# A minibinder against an Actinomadura acyl dehydratase

A tryptophan on an exposed strand marks this site on the target, an acyl dehydratase from Actinomadura. The starting design, a 70-residue minibinder, pairs a strand with that one and lays its first helix against the neighbouring target helices.

Target sequence: MTETEAIPAALAEVAPVERVATHLQAFLFSAATWNPHRIHYDRDYARHEGHPDVLVQSHLHACFISQALLNTVGDGARLVRFGWQNRAIACPGQRLVISGRAVAAASTGAGLRVDYELDERHESGEVAAVAWASVVLHARTSPLTRTRRRPS

Starting binder: MSLSDDFFFRLFRIIQDFNRKFGYRSIRVDPDDPSKLVYPRYEIDFDPDTGEVTARVTNDDDEKKLVVYL

Predicted complex (target, then binder):
């Protein structure tokens, strides 16, 4: 049975994190993700399309946002849902700020589910991407009782 | 491996598989307002019980969906 819970204070906020993609990172990311679109690695092509430079990939934005979330919720959490949508372009070298907040929490048979809303913004405040996520934390009474030293 | 390392391995794998199967998803001009751009809206669901990972673009006319077991 699912029961609504208060959001734990330690999980309430995803503190702002800055990220800057590099041109090399964007190039390697296209290769790693099988994304051959020239707009991500060919500046002349991107400019003919009307952009100031090559574009950071949508999925690279997703990686930046999910990294910020996972850093907040920690290794004990499992991500069960992650969605996102870009709202503006970004180019390598531009500073992006990720932040977010928990909007709901619920007790479930699998543990505590916490739902997040996040965004990624340019320095100007313009929204580059929005995201939403759900994580599940194990249903244990306390982290200290769960973190006994393990043989491994 | 840590849970975050496993998550990023799965994320890269699902992105790669989606792009290989369907090609990349592009920014589009809004057909009702040519001054507006439409960005793909992505959803990824991870089922911890079965290992099923579902990736889809939810704002395509012919919604693309990929299901894998990682």
């Amino acid at each position: 049975m699912t029961e609504t819970e208060a959001i734990p204070a330690a999980l309430a906020e995803v503190a702002p994190v800055e990220r800057v993609a590099t041109h090399l990172q964007a190039f390697l990311f296209s290769a790693a993700t099988w994304n051959p679109h020239r707009i991500h690695y060919d500046r002349d092509y991107a400019r003919h399309e009307g952009h100031p430079d090559v574009l950071v990939q949508s999925h690279l934005h997703a990686c930046f946002i999910s990294q910020a979330l996972l850093n907040t919720v920690g290794d004990g959490a499992r991500l069960v849902r992650f969605g996102w949508q870009n709202r503006a372009i970004a180019c390598p070298g531009q500073r992006l700020v990720i932040s977010g907040r928990a909007v709901a929490a619920a007790s479930t048979g699998a543990g505590l589910r916490v739902d997040y809303e996040l965004d990624e913004r340019h320095e100007s405040g313009e929204v580059a991407a929005v995201a939403w996520a759900s994580v599940v934390l194990h249903a244990r009474t306390s982290p200290l009782t769960r973190t006994r030293r393990r043989p491994s | 491996m840590s849970l975050s390392d496993d998550f990023f391995f799965r994320l890269f794998r699902i992105i790669q598989d989606f792009n290989r199967k369907f090609g990349y998803r592009s920014i589009r001009v809004d057909p009702d307002d040519p001054s507006k751009l439409v960005y793909p809206r992505y959803e990824i669901d991870f089922d911890p019980d079965t290992g099923e990972v579902t990736a889809r673009v939810t704002n395509d006319d012919d919604e693309k969906k990929l299901v894998v077991y990682l």

All structures and binding outcomes here are computed predictions, not measurements. Each variant is made from and compared with the reference, meaning the best design so far.

## The paired strand and its surroundings

Y42D replaces a binder strand tyrosine that rests against target H59 and W84 and pairs with the W84 backbone. In the complex, this is predicted to be a strongly affinity-reducing change. No reliable bound arrangement emerges, probably because aspartate removes aromatic packing and puts a charge in a sheltered spot.

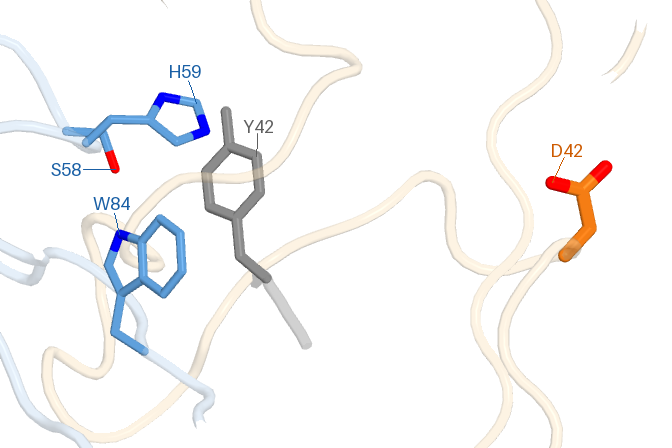
Y42D overlaid on the reference pose near target S58, H59 and W84, with the old side chain gray, the new one orange and target residues blue. The close-ups each come from a single predicted structure, whose polar contacts are dashed; some don't hold up in repeat predictions, and the text doesn't count them.

I44R alters the same binder strand, where isoleucine touches target W84 and shares backbone hydrogen bonding with target F82. The binder's modelled hold is far weaker. The variant cannot be placed with confidence; a long, charged side chain likely suits this nonpolar surface poorly.

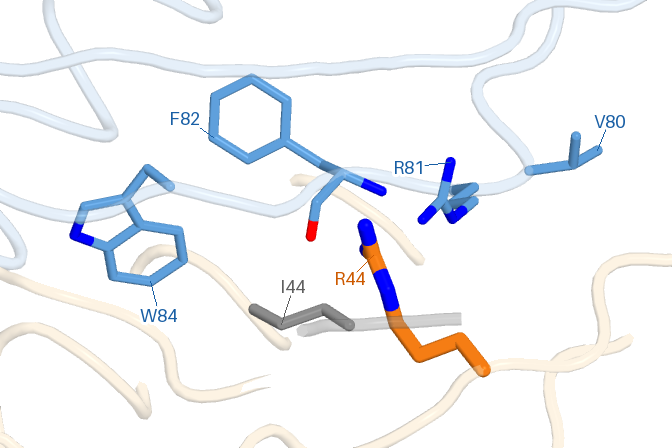
I44R overlaid on the reference pose, with target V80, R81, F82 and W84.

I15S/Y39N changes a helix isoleucine lying on target T33 and H59, and a loop tyrosine that covers target N86, R87 and A88 while its backbone bonds to Q85. Should the pair be adopted, the target is expected to be held about equally tightly, so the reference stays. Serine keeps the same partners, while asparagine keeps the backbone bond, leaves R87 and A88, and hydrogen-bonds to N86. Binder Y24 loses target H37, but binder I27 reaches target H40, and binder V29 and P34 reach target H51. Gains and losses may cancel.

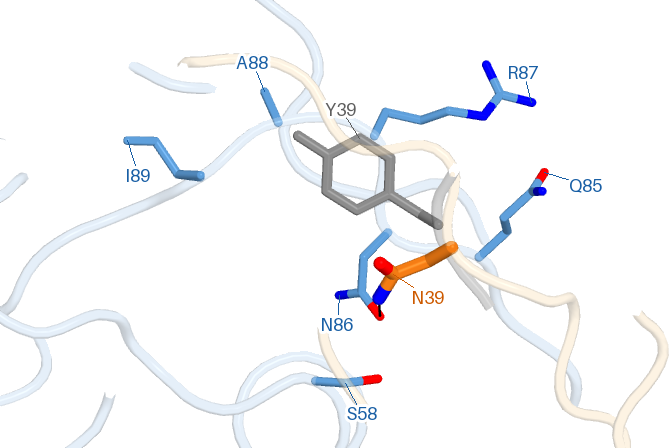
Y39N with target S58, Q85, N86, R87, A88 and I89.

E43K reverses the charge of a binder strand glutamate that forms a salt bridge with target R81 and both touches and hydrogen-bonds to target W132. Against the reference, predicted binding is much weaker. No dependable pose is found, plausibly because lysine turns attraction to R81 into repulsion.

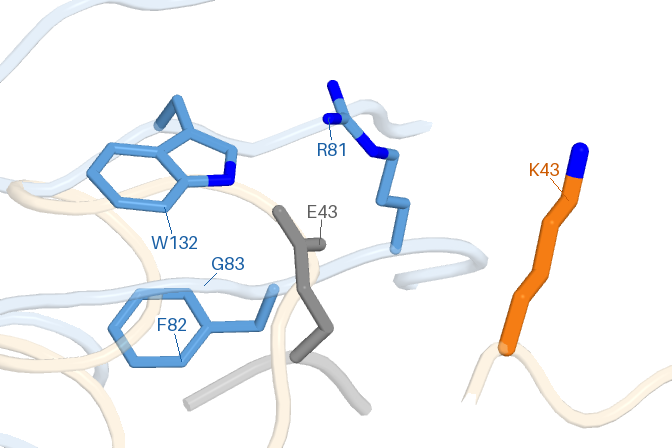
E43K overlaid on the reference pose, with target R81, F82, G83 and W132.

Y39H puts a smaller ring in place of the loop tyrosine over target N86, R87 and A88. Computed binding is far lower, and the bound position is uncertain. Lost tyrosine packing is an incomplete explanation, since asparagine is tolerated here alongside I15S. The contacts leave the difference unexplained.

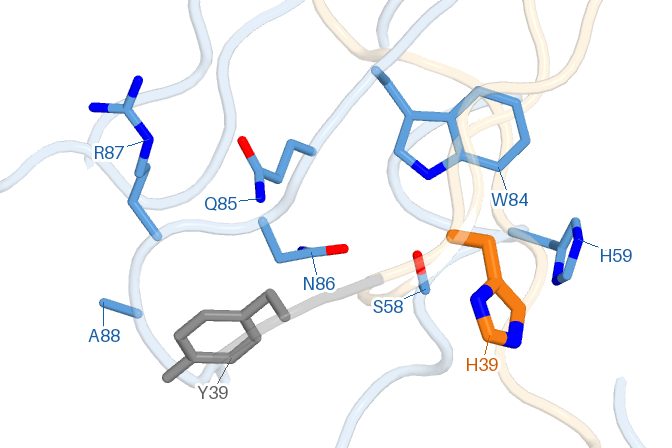
Y39H overlaid on the reference pose, with target S58, H59 and W84 through A88.

## The loops and the helix core

V29R lengthens a binder loop residue that has no lasting contact with the target. It is predicted to be a strongly affinity-enhancing change, and the variant becomes the reference. The arginine hydrogen-bonds to the backbone of target E49. Binder Y24, R25 and L37 also gain contact with target N35, H37 and H51 respectively, while binder R41 leaves target Q85. Arginine's reach probably anchors the loop and helps its neighbours settle against the target.

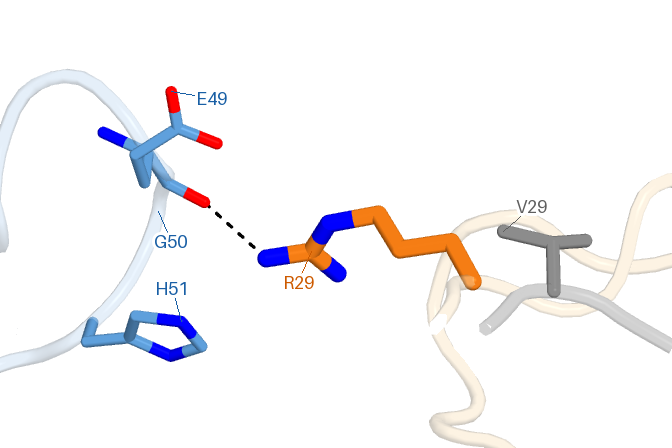
V29R with target E49, G50 and H51.

L11F/Y24P changes a helix leucine that only grazes target C63 and a loop tyrosine lying on target N35, P36 and H37. The modelled hold is stronger, and both changes join V29R in the reference. Phenylalanine fits against target A62, C63 and W84, while proline retains N35 and P36. Among nearby shifts, binder R41 regains target Q85, binder R25 leaves target H37, and binder F46 leaves target L79. The larger ring may fill spare room and proline may stiffen the loop, but neither change is tested alone.

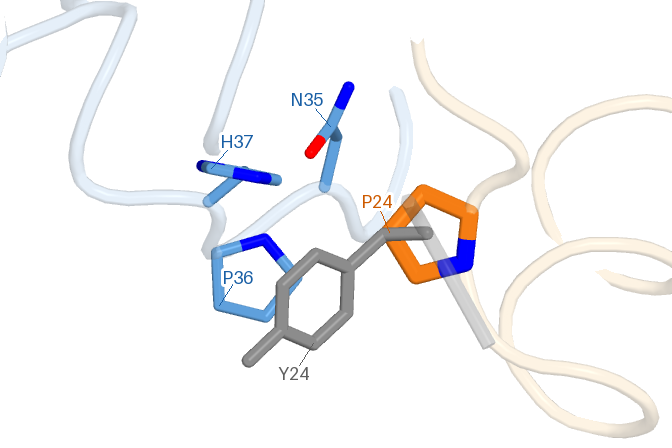
Y24P with target N35, P36 and H37.

## The far end of the strand

F46R/L70Y replaces a strand phenylalanine that touches target V80 and pairs with its backbone, along with the binder's last residue, which has no stable target contact. With these changes, the target is expected to be held more weakly. The backbone pairing survives, but the arginine sits near target R78, and binder F8 loses target L70. The new tyrosine finds no lasting partner. Repulsion between the arginines is a likely cause, though the two changes are not separated.

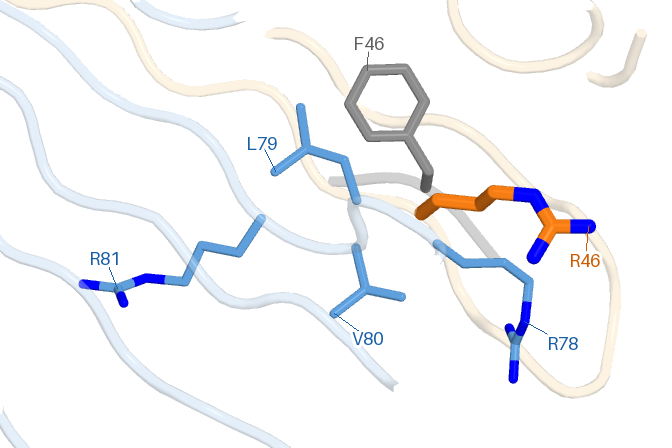
F46R with target R78, L79, V80 and R81.

## Along the helix and the rim of the interface

S4R/Q16R changes two binder helix residues: a serine that skims target L70, and a glutamine that hydrogen-bonds to the backbone of target A32 and touches T33. Relative to the reference, predicted binding is weaker. Binder R4 rests on target L70, while binder R16 keeps T33 but lacks the A32 bond. Binder L37 and Y42 also lose target H51 and S58 respectively. The missing bond is a plausible cause, which this pair alone cannot establish.

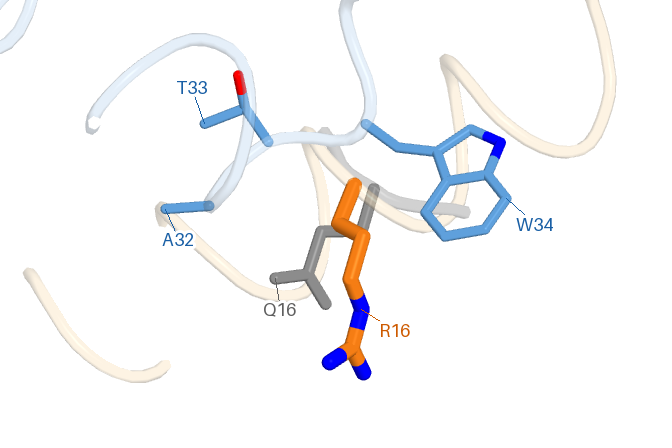
Q16R with target A32, T33 and W34.

Q16Y/R20Y replaces that same glutamine, bonded to target A32, and the arginine one helical turn on, which lies against target W34. Computed binding is lower. Both tyrosines touch W34 and binder Y16 keeps target T33, but the A32 bond is gone, as is the contact of binder L37 with target H51. Added aromatic surface apparently does not make up for these losses.

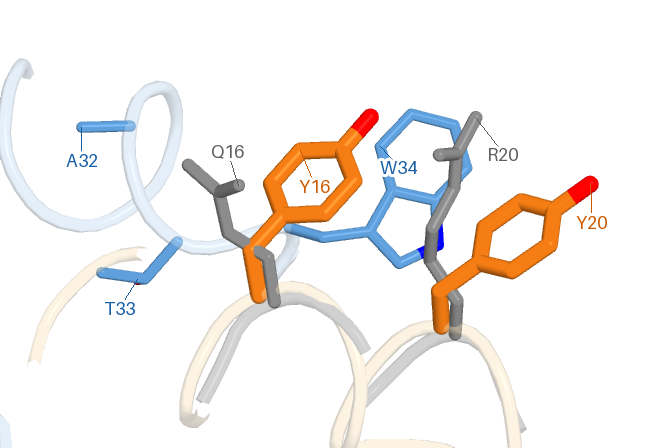
Q16Y/R20Y with target A32, T33 and W34.

S4R/D45E combines the serine change near target L70 with a longer acid on the binder strand, where aspartate only brushes target V80 and R81. The pair is predicted to be roughly affinity-neutral and is not kept. The arginine hydrogen-bonds to target N71 and forms a salt bridge with target D75, while binder L3 loses D75 and the glutamate stays marginal. Polar contacts at the rim may gain little because water competes for them.

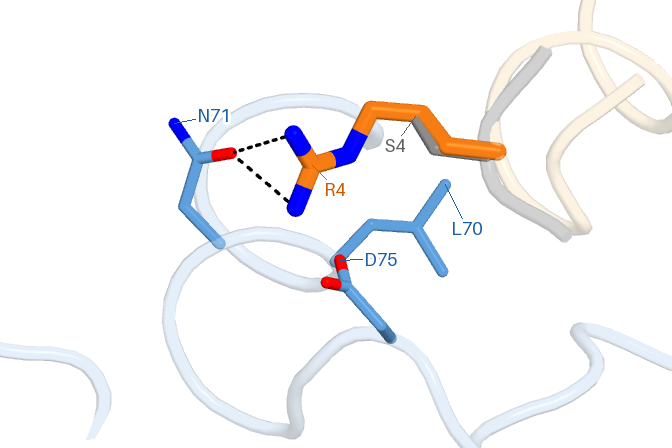
S4R with target L70, N71 and D75.

Q16R alone replaces the glutamine that engages target A32 and T33. The binder's predicted hold is weaker. Arginine again touches T33 without bonding to A32, and binder L37 again leaves target H51. This change is enough to account for the S4R/Q16R result, and suggests that glutamine has the length and geometry to meet the target backbone.

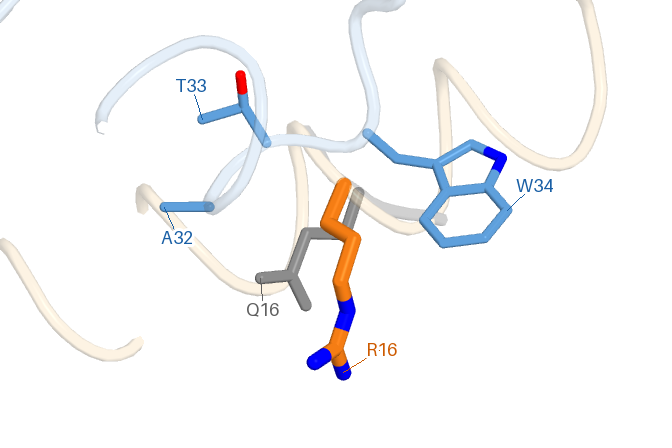
Q16R beside target A32, T33 and W34.

S4R alone replaces the serine at the edge of target L70. Were it adopted, the target would be held about as tightly in the prediction, so the reference stands. Arginine hydrogen-bonds to target N71 while binder L3 loses target D75, possibly an even trade.

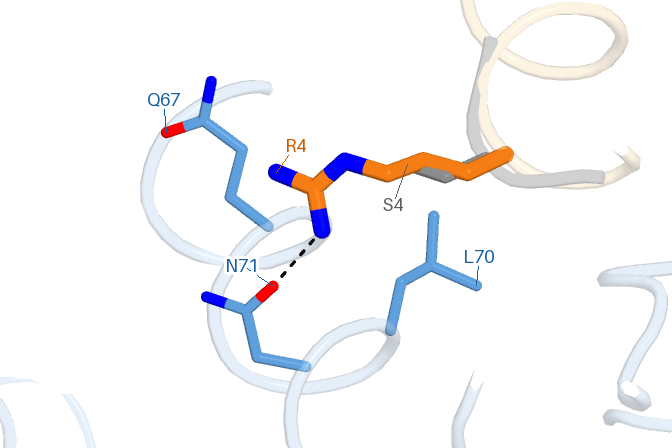
S4R with target Q67, L70 and N71.

D45E alone extends the aspartate that lightly touches target V80 and R81. Compared with the reference, modelled binding is about equivalent, and the change is left out. Glutamate makes the same faint contact, so its extra methylene seems to add nothing.

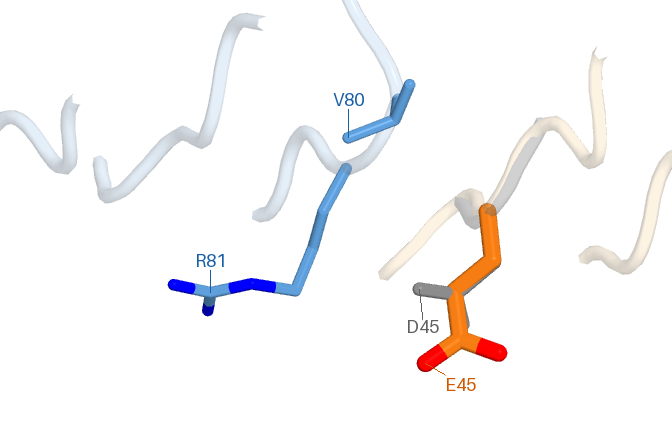
D45E with target V80 and R81.

L3P/Q16R changes the leucine at the start of the binder helix, which lies on target D75, G76 and R78, together with the glutamine bonded to target A32. Predicted binding is lower. Proline touches only D75, while arginine keeps target T33 without the A32 bond, and binder L37 loses target H51. The resemblance to Q16R alone points to that change as the cause.

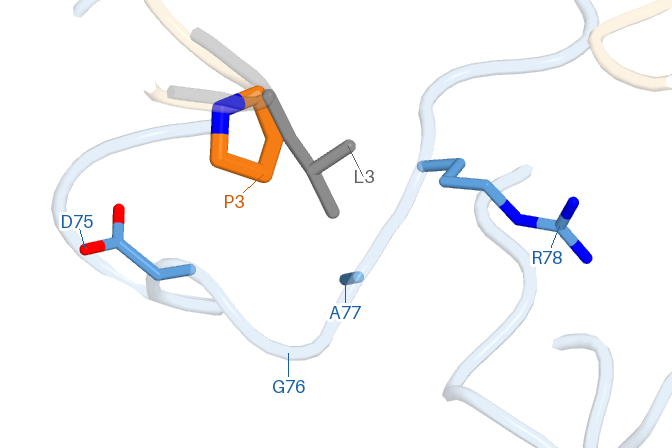
L3P with target D75, G76, A77 and R78.

L3P alone removes the leucine from its place against target D75, G76 and R78. It is computed to be an essentially affinity-neutral change and is not carried forward. Only the D75 contact remains, suggesting that the others contribute little. Proline is also generally easy to accommodate at the start of a helix.

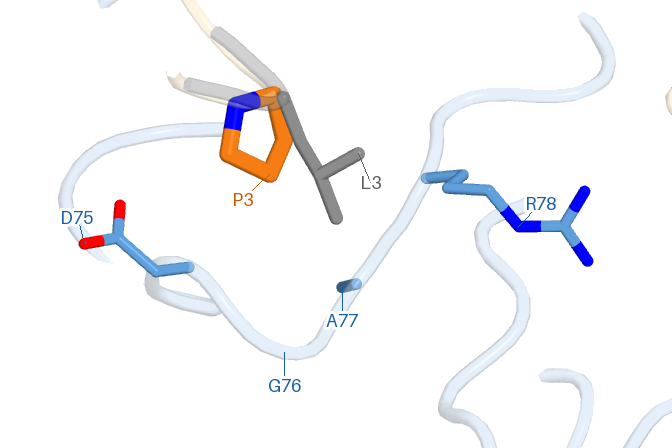
L3P beside target D75, G76, A77 and R78.

## The whole interface

The best design carries L11F/Y24P/V29R. Its modelled interface is confident, and it is predicted to bind far better than the starting design.

Final binder: MSLSDDFFFRFFRIIQDFNRKFGPRSIRRDPDDPSKLVYPRYEIDFDPDTGEVTARVTNDDDEKKLVVYL

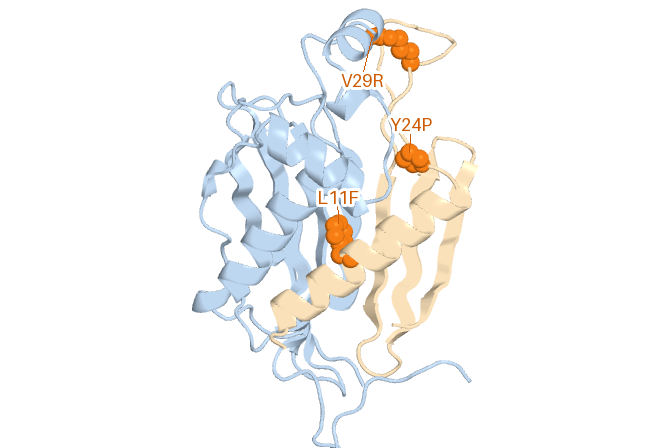
The final complex, with the target pale blue, the binder pale orange and side chains that differ from the start as orange spheres.

The predictions favor a binder strand whose positions 42, 44 and 46 pair with the backbone of target W84, F82 and V80 and carry aromatic or aliphatic side chains. An acid at binder 43 complements target R81 and W132. Tyrosine suits binder 39, although asparagine is tolerated together with I15S.

On the binder helix, they favor a nonpolar face, with phenylalanines at 7, 8, 11 and 12 covering the surface around target C63, and a glutamine at 16 that bonds to the backbone of target A32. In the binder loop, arginine at 29 reaches the backbone of target E49 and gives the largest predicted gain. Binder F11 and P24 are supported only as a pair.

The changes to avoid, by these predictions, are aspartate at binder 42, arginine at 44, lysine at 43, histidine at 39 and arginine at 16. Arginine at 46 and tyrosines at 16 and 20 are also suspect, on the evidence of paired changes. Binder positions 3, 4 and 45 accept the substitutions tried with little effect on expected binding.